Designing a minibinder against a DUF4240 domain-containing protein

The surface our binder covers is a helical stretch rich in arginine and lysine, followed by a loop that carries a pair of phenylalanines. It belongs to a DUF4240 domain-containing protein from Rhodobacterales, and the binder is an 86-residue helical miniprotein. All the complexes here are modeled, and the binding outcomes are predictions drawn from them rather than measurements.

Target sequence: MEPLADDKFWKSIGLIEGTGWSDAKTDLAPLVYFLSKQTDNTIFSFEEALSRKVHALDTRKHYRRMCGFFPGQADTFLYKRLAVVAQGERVFEAILTSPKRYMRWPTDWLEQLLYTAREAYELKHGTEMPFSATVSVESFENESGWRS

Starting binder: SGNMTRAEVVAKAREFIRLTYAANGDNDEEDISIGVKQMESMIYSPDPALTNIVADSLRATLANPKASPRVKELARELLDFIEANR

Predicted structure:
């Protein structure tokens, strides 16, 4: 599956309402609704694009900046990577190319972004999304990012 | 070990983290400093859950046959300090 083109992907991400203190479901509702009005291929290509961007942040250097010294924080690392994507293209690219630019903030954890394409598909069709991305979002699976 | 100053604890934590990262081929001083600040904060935290995370990591290091003698020595000193100051 070809990932959604970057301009469309980041425009979609721009629909997230980020106040830092509202709940994640409310913040993501505009994105989920927008995706539910798109073609199935657009929903799947959004999921593919999201998974690839989250996977790209799965490196030892990013882990140290996001999670620190202590190993095994797989879920924390995943949810922090999702929060970086939610900040939009400029922040994502800055942190992708330079892990040192990562800064803690109140909403530096956004698990629910992971489910938005699935939720949009289910809203549109009433059935489970029949698509899985070609790369893993799970922590420690980007081999080149953890190579010693 | 149980009577180290905070500066001595930080210096040993720094060496411990530097050697641990070096085993993965890494020597980024900024990453080491982040880890040192995290470990210091947790060692001196009033929350025993945070201090216990450090103690458990040090115990895991002592049990690791691949850890060098110097890394194990630092882990023992830091663990002894934590246990003595609970």
């Amino acid at each position: 599956m070809e990932p959604l083109a970057d301009d469309k992907f980041w425009k979609s991400i721009g629909l997230i309402e980020g106040t830092g203190w509202s709940d994640a479901k409310t913040d993501l509702a505009p994105l989920v609704y927008f995706l539910s009005k798109q073609t199935d291929n657009t929903i799947f290509s959004f999921e593919e694009a999201l998974s690839r961007k989250v996977h790209a942040l799965d490196t030892r250097k990013h882990y140290r900046r996001m999670c620190g010294f202590f190993p095994g924080q797989a879920d924390t690392f995943l949810y922090k990577r999702l929060a970086v994507v939610a900040q939009g293209e400029r922040v994502f690219e800055a942190i992708l190319t330079s892990p040192k630019r990562y800064m803690r903030w109140p909403t530096d954890w956004l698990e629910q972004l992971l489910y938005t394409a699935r939720e949009a598909y289910e809203l549109k069709h009433g059935t489970e999304m029949p698509f899985s991305a070609t790369v893993s979002v799970e922590s420690f699976e980007n081999e080149s990012g953890w190579r010693s | 070990s149980g009577n180290m100053t905070r500066a001595e604890v930080v210096a040993k934590a720094r060496e411990f983290i530097r050697l641990t990262y070096a085993a993965n081929g890494d020597n980024d001083e900024e990453d080491i400093s982040i880890g040192v600040k995290q470990m210091e904060s947790m060692i001196y935290s009033p929350d025993p859950a945070l201090t216990n995370i450090v103690a458990d990591s040090l115990r895991a290091t002592l049990a690791n046959p691949k850890a060098s003698p110097r890394v194990k020595e630092l882990a023992r000193e830091l663990l002894d300090f934590i246990e003595a100051n609970r």

At the start, the binder's first helix lies against the target's Phe69, its third meets Phe70, and its second touches both. Acidic binder residues in and just before the second helix face the target's Lys61, Arg64 and Arg65. Each substitution is made in the binder, on the best design so far.

If we introduce D28P/E30I, what we see is much looser predicted binding, with no reliable model of the complex. Loop residue Asp28 only grazes the target, but Glu30, in the second helix, forms a salt bridge with the target's Arg65. Isoleucine cannot pair with that charge, and proline restricts the backbone, so either could be responsible. We keep the starting design.

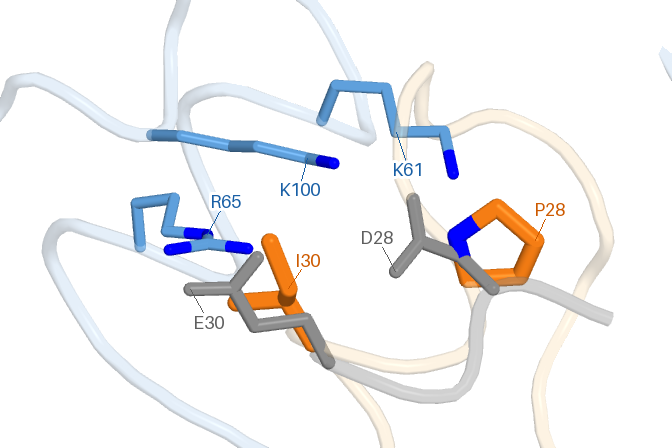
D28P/E30I overlaid on the earlier pose near Lys61, Arg65 and Lys100, with old side chains gray, new ones orange and target residues blue. Throughout, dashed lines are the polar contacts of just the one model drawn; a bond that most other predictions lack is treated as absent in the text.

It would seem that S57Y leaves predicted affinity higher. In the third helix, Ser57 touches only the target's Phe70, whereas tyrosine reaches Phe69, Phe70 and Pro71. Its broad ring probably buries more of this nonpolar loop. This becomes the best design so far.

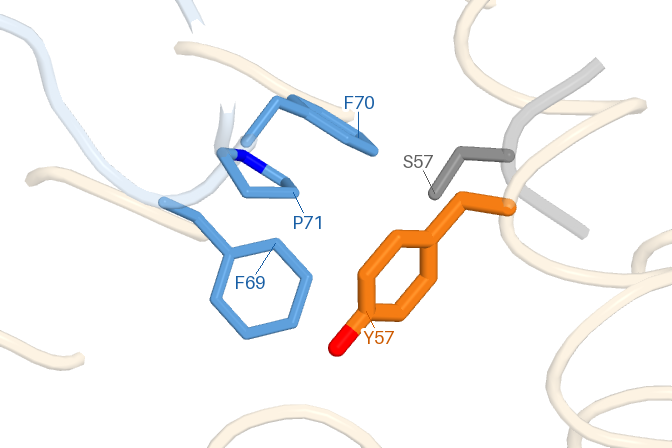
S57Y beside the target's Phe69, Phe70 and Pro71.

Introducing E30R sharply decreases computed affinity, and the binder finds no dependable placement. A positive side chain replaces the partner of the target's Arg65, so attraction likely turns into repulsion.

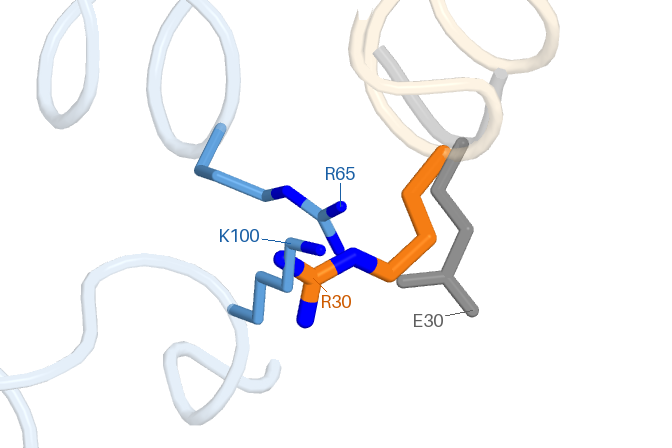
E30R overlaid on the earlier pose near the target's Arg65 and Lys100.

E30Q yields a binder predicted to grip less firmly than the best design so far. Glutamine still rests against the target's Arg65, but a hydrogen bond replaces the salt bridge, and the binder's Asp28 loses a salt bridge to the target's Lys100. Since glutamine and glutamate are similar in shape, the charge seems to matter. Glu30 stays.

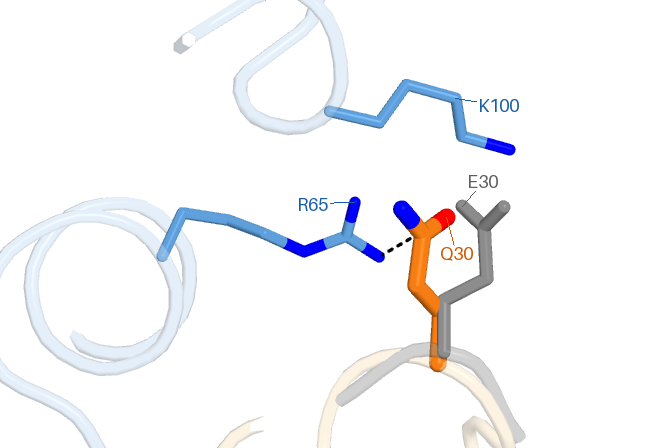
E30Q with the target's Arg65 and Lys100.

With I17M/D26I applied, predicted binding is greatly reduced, and the model settles on no clear arrangement. Ile17, in the first helix, contacts the target's Phe69, while loop residue Asp26 pairs with its Lys61 and Arg64. Losing that acid is a plausible cause, but we cannot separate it from the methionine's effect.

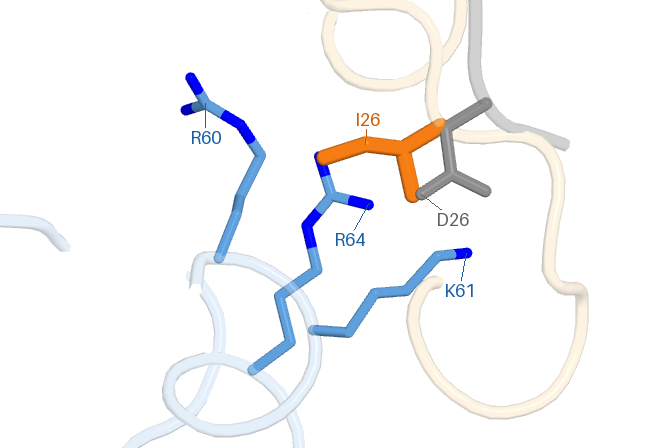
D26I overlaid on the earlier pose near the target's Arg60, Lys61 and Arg64.

Taken on its own, I34W appears to disfavor binding strongly, with no trustworthy complex predicted. Ile34 lies in the second helix against the target's Arg65, and tryptophan may simply be too bulky there.

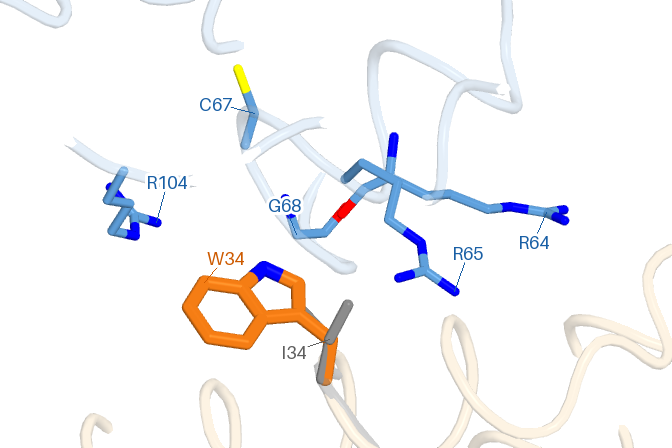
I34W overlaid on the earlier pose near the target's Arg64, Arg65, Cys67 and Gly68.

If we introduce N24Q/I34L, we see tighter predicted binding. Asn24, in the first helix, hardly reaches the target. The longer glutamine lies against the target's Arg60 and hydrogen bonds to Arg64, and a backbone hydrogen bond links it to Ser148. Leu34 keeps the contact with Arg65. Elsewhere, the binder's Glu30 gives up its packing against Arg65 but gains a salt bridge to Lys100, and its Asp31 gains one to Arg64. We carry both substitutions forward without knowing their separate contributions.

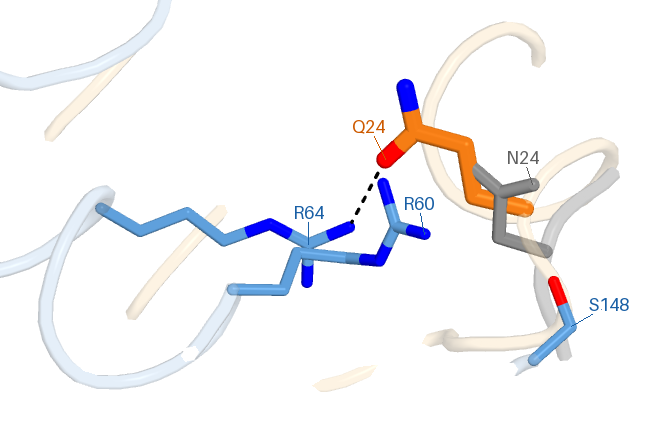
N24Q with the target's Arg60, Arg64 and Ser148.

It would seem that Q38R leaves computed affinity far lower, with the binder's position uncertain. From the second helix, Gln38 hydrogen bonds to the target's backbone at Cys67 and Phe69 and nestles against Gly68 and Phe70. Arginine is probably too long for this spot, and it brings positive charge toward a basic surface.

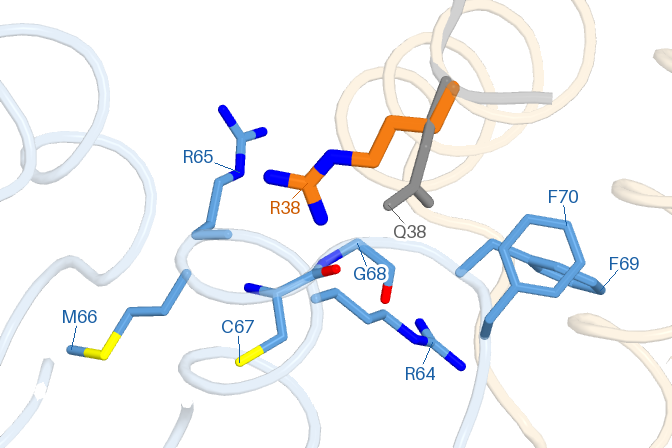
Q38R overlaid on the earlier pose near the target's Cys67, Gly68, Phe69 and Phe70.

Introducing I17V/G35Q greatly decreases predicted affinity, and no convincing complex forms. Valine shortens a side chain that touches the target's Phe69, while glutamine adds bulk in the second helix where Gly35 just skims the same ring. A gap, crowding or both could explain the loss.

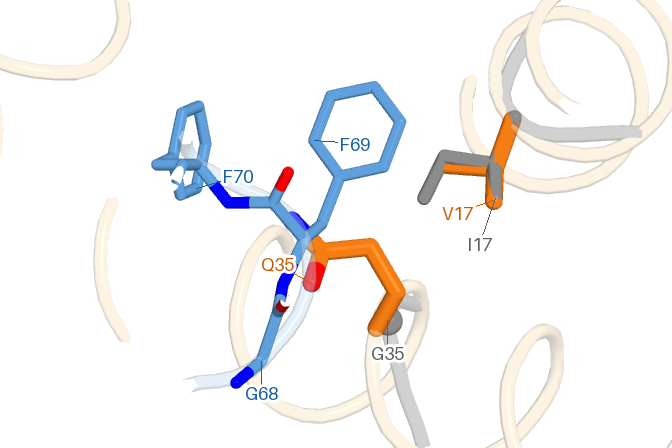
I17V/G35Q overlaid on the earlier pose near the target's Gly68, Phe69 and Phe70.

Y21E/E30R yields a binder expected to grip far less firmly, with no secure binding orientation. Tyr21, in the first helix, spans the target's Arg64 and Phe69, and glutamate removes its ring. Glu30 also loses the charge it presents to Arg65 and Lys100. Because E30R alone is already very damaging, we learn little about Y21E.

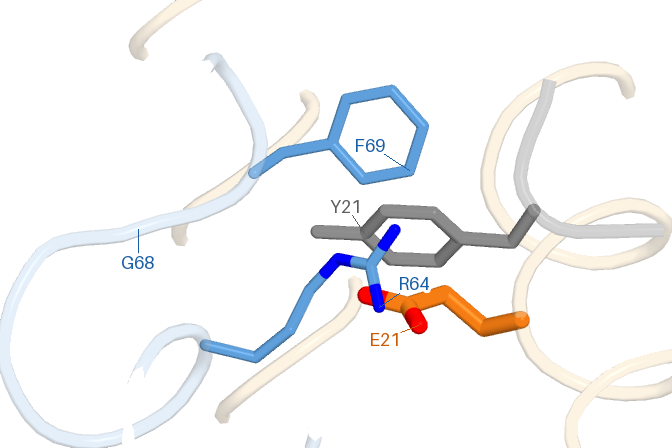
Y21E with the target's Arg64, Gly68 and Phe69.

With L34R/Q38E applied, predicted binding is much reduced, and the model cannot place the binder reliably. Arginine replaces the leucine beside the target's Arg65, inviting repulsion. Glutamate removes the amide with which Gln38 can donate a hydrogen bond to the target's backbone. This design alone cannot apportion the loss.

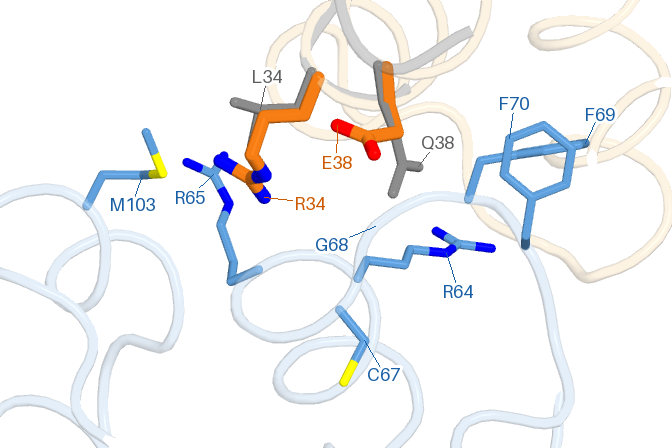
L34R/Q38E overlaid on the earlier pose near the target's Arg65, Cys67, Phe69 and Phe70.

Taken on its own, Y21L appears to disfavor binding in the model. Leucine still touches the target's Arg64 and Phe69, and the binder's Glu30 regains its packing against Arg65. However, the binder's Gln24, Glu30 and Asp31 lose their polar links to Ser148, Lys100 and Lys61, respectively. The larger ring may help seat the whole region, so Tyr21 stays.

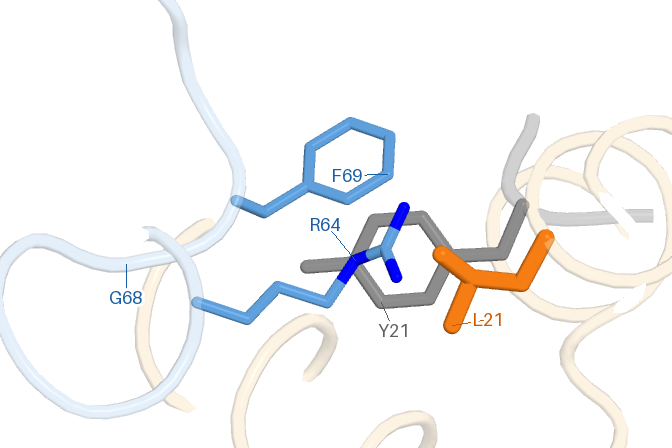
Y21L with the target's Arg64, Gly68 and Phe69.

If we introduce L34Q, predicted binding loosens. Glutamine keeps the contact with the target's Arg65 and even adds a hydrogen bond. Arginine has a hydrocarbon stem as well as a charged tip, and leucine probably suits that stem better. An added hydrogen bond need not be a net gain.

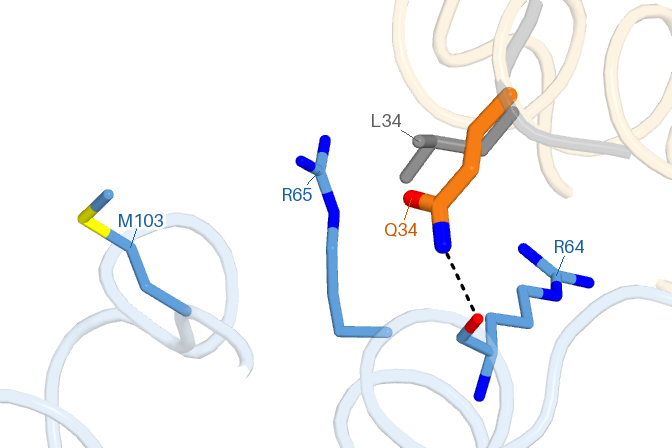
L34Q with the target's Arg64, Arg65 and Met103.

It would seem that E30Q/M39I leaves predicted affinity much lower. Gln30 trades salt bridges with the target's Arg65 and Lys100 for packing and a hydrogen bond to Arg65. In the second helix, Met39 touches both Phe69 and Phe70, but isoleucine reaches only Phe70. The binder's Gln24 and Asp31 also lose their links to Ser148 and Lys61. The drop exceeds that of E30Q alone, suggesting a cost from M39I, although the background designs differ.

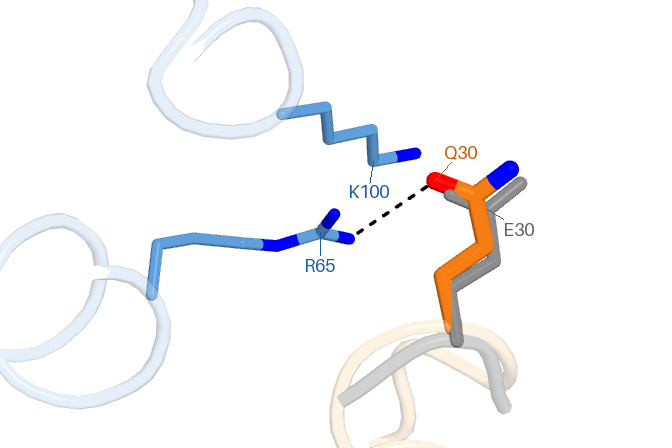
E30Q beside the target's Arg65 and Lys100.

Introducing M42Q/Y57I steeply decreases computed affinity and leaves the complex ill defined. Met42, in the second helix, covers the target's Phe70, and Tyr57 spreads over Phe69, Phe70 and Pro71. One becomes polar and the other smaller, so together they likely weaken the nonpolar cover over this loop.

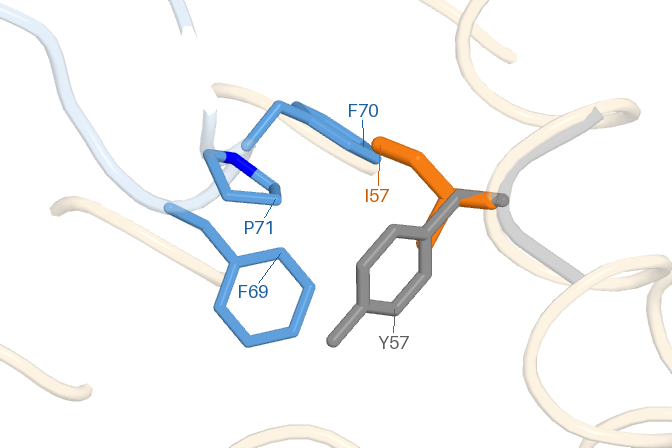
Y57I overlaid on the earlier pose near the target's Phe69, Phe70 and Pro71.

N27D/Q38E yields a binder predicted to grip more firmly than the best design so far, and we keep both substitutions. Loop position 27 makes no lasting target contact before or after. Glu38 still lies against the target's Gly68 and Phe70 and hydrogen bonds to the Phe69 backbone, but the bond to Cys67 is gone. The binder's Asp26 gains packing against Lys61, while its Gln24 loses the bond to Ser148. These contacts do not explain the gain, though extra negative charge near a basic surface might. With glutamate tolerated here, L34R becomes the likelier cause of the loss with L34R/Q38E.

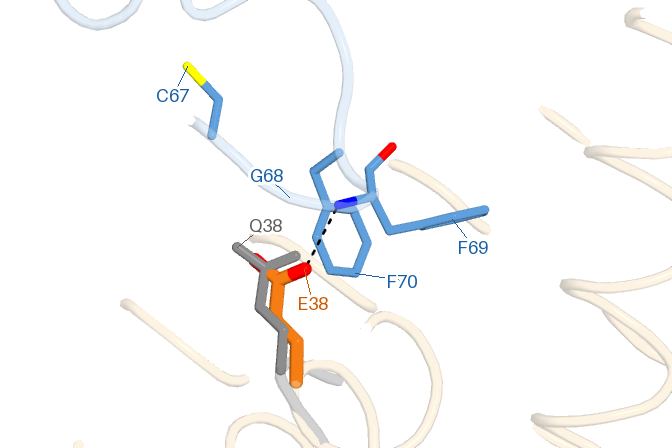
Q38E with the target's Cys67, Gly68, Phe69 and Phe70.

The best design overall carries N24Q/N27D/I34L/Q38E/S57Y. It is predicted to bind far better than the start, and its interface is modeled with confidence.

Final binder: SGNMTRAEVVAKAREFIRLTYAAQGDDDEEDISLGVKEMESMIYSPDPALTNIVADYLRATLANPKASPRVKELARELLDFIEANR

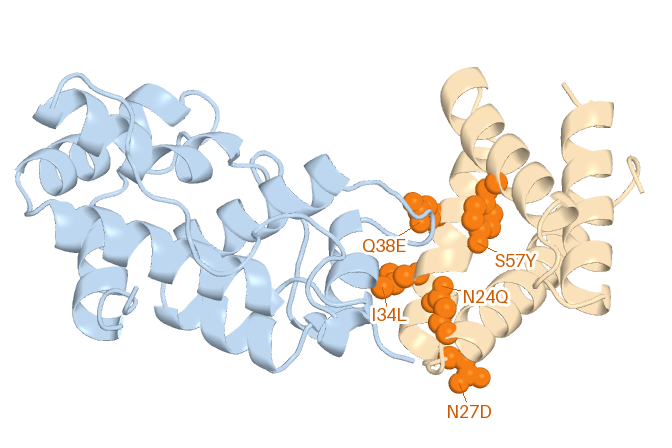
The whole final complex, with the target pale blue, the binder pale orange and side chains that differ from the start as orange spheres.

The predictions favor a binder that meets this target with both nonpolar cover and negative charge. Around the target's Phe69, Phe70 and Pro71, they favor tyrosines at binder positions 21 and 57, supported by Phe16, Ile17, Thr20, Met39, Met42, Ile53 and Val54, none of which is tested alone. Facing the target's Lys61, Arg64, Arg65 and Lys100, they favor acids at binder positions 26, 28, 30 and 31, with the clearest evidence for Glu30.

Position 34 suits a medium aliphatic side chain, and position 38 suits glutamine or glutamate, which can hydrogen bond to the target's backbone. Gln24 and Asp27 appear in improved designs, though only alongside other substitutions. The predictions argue against arginine at 30 or 38 and probably 34, a neutral residue at 30, a very bulky or polar one at 34, and smaller side chains around the target's phenylalanines.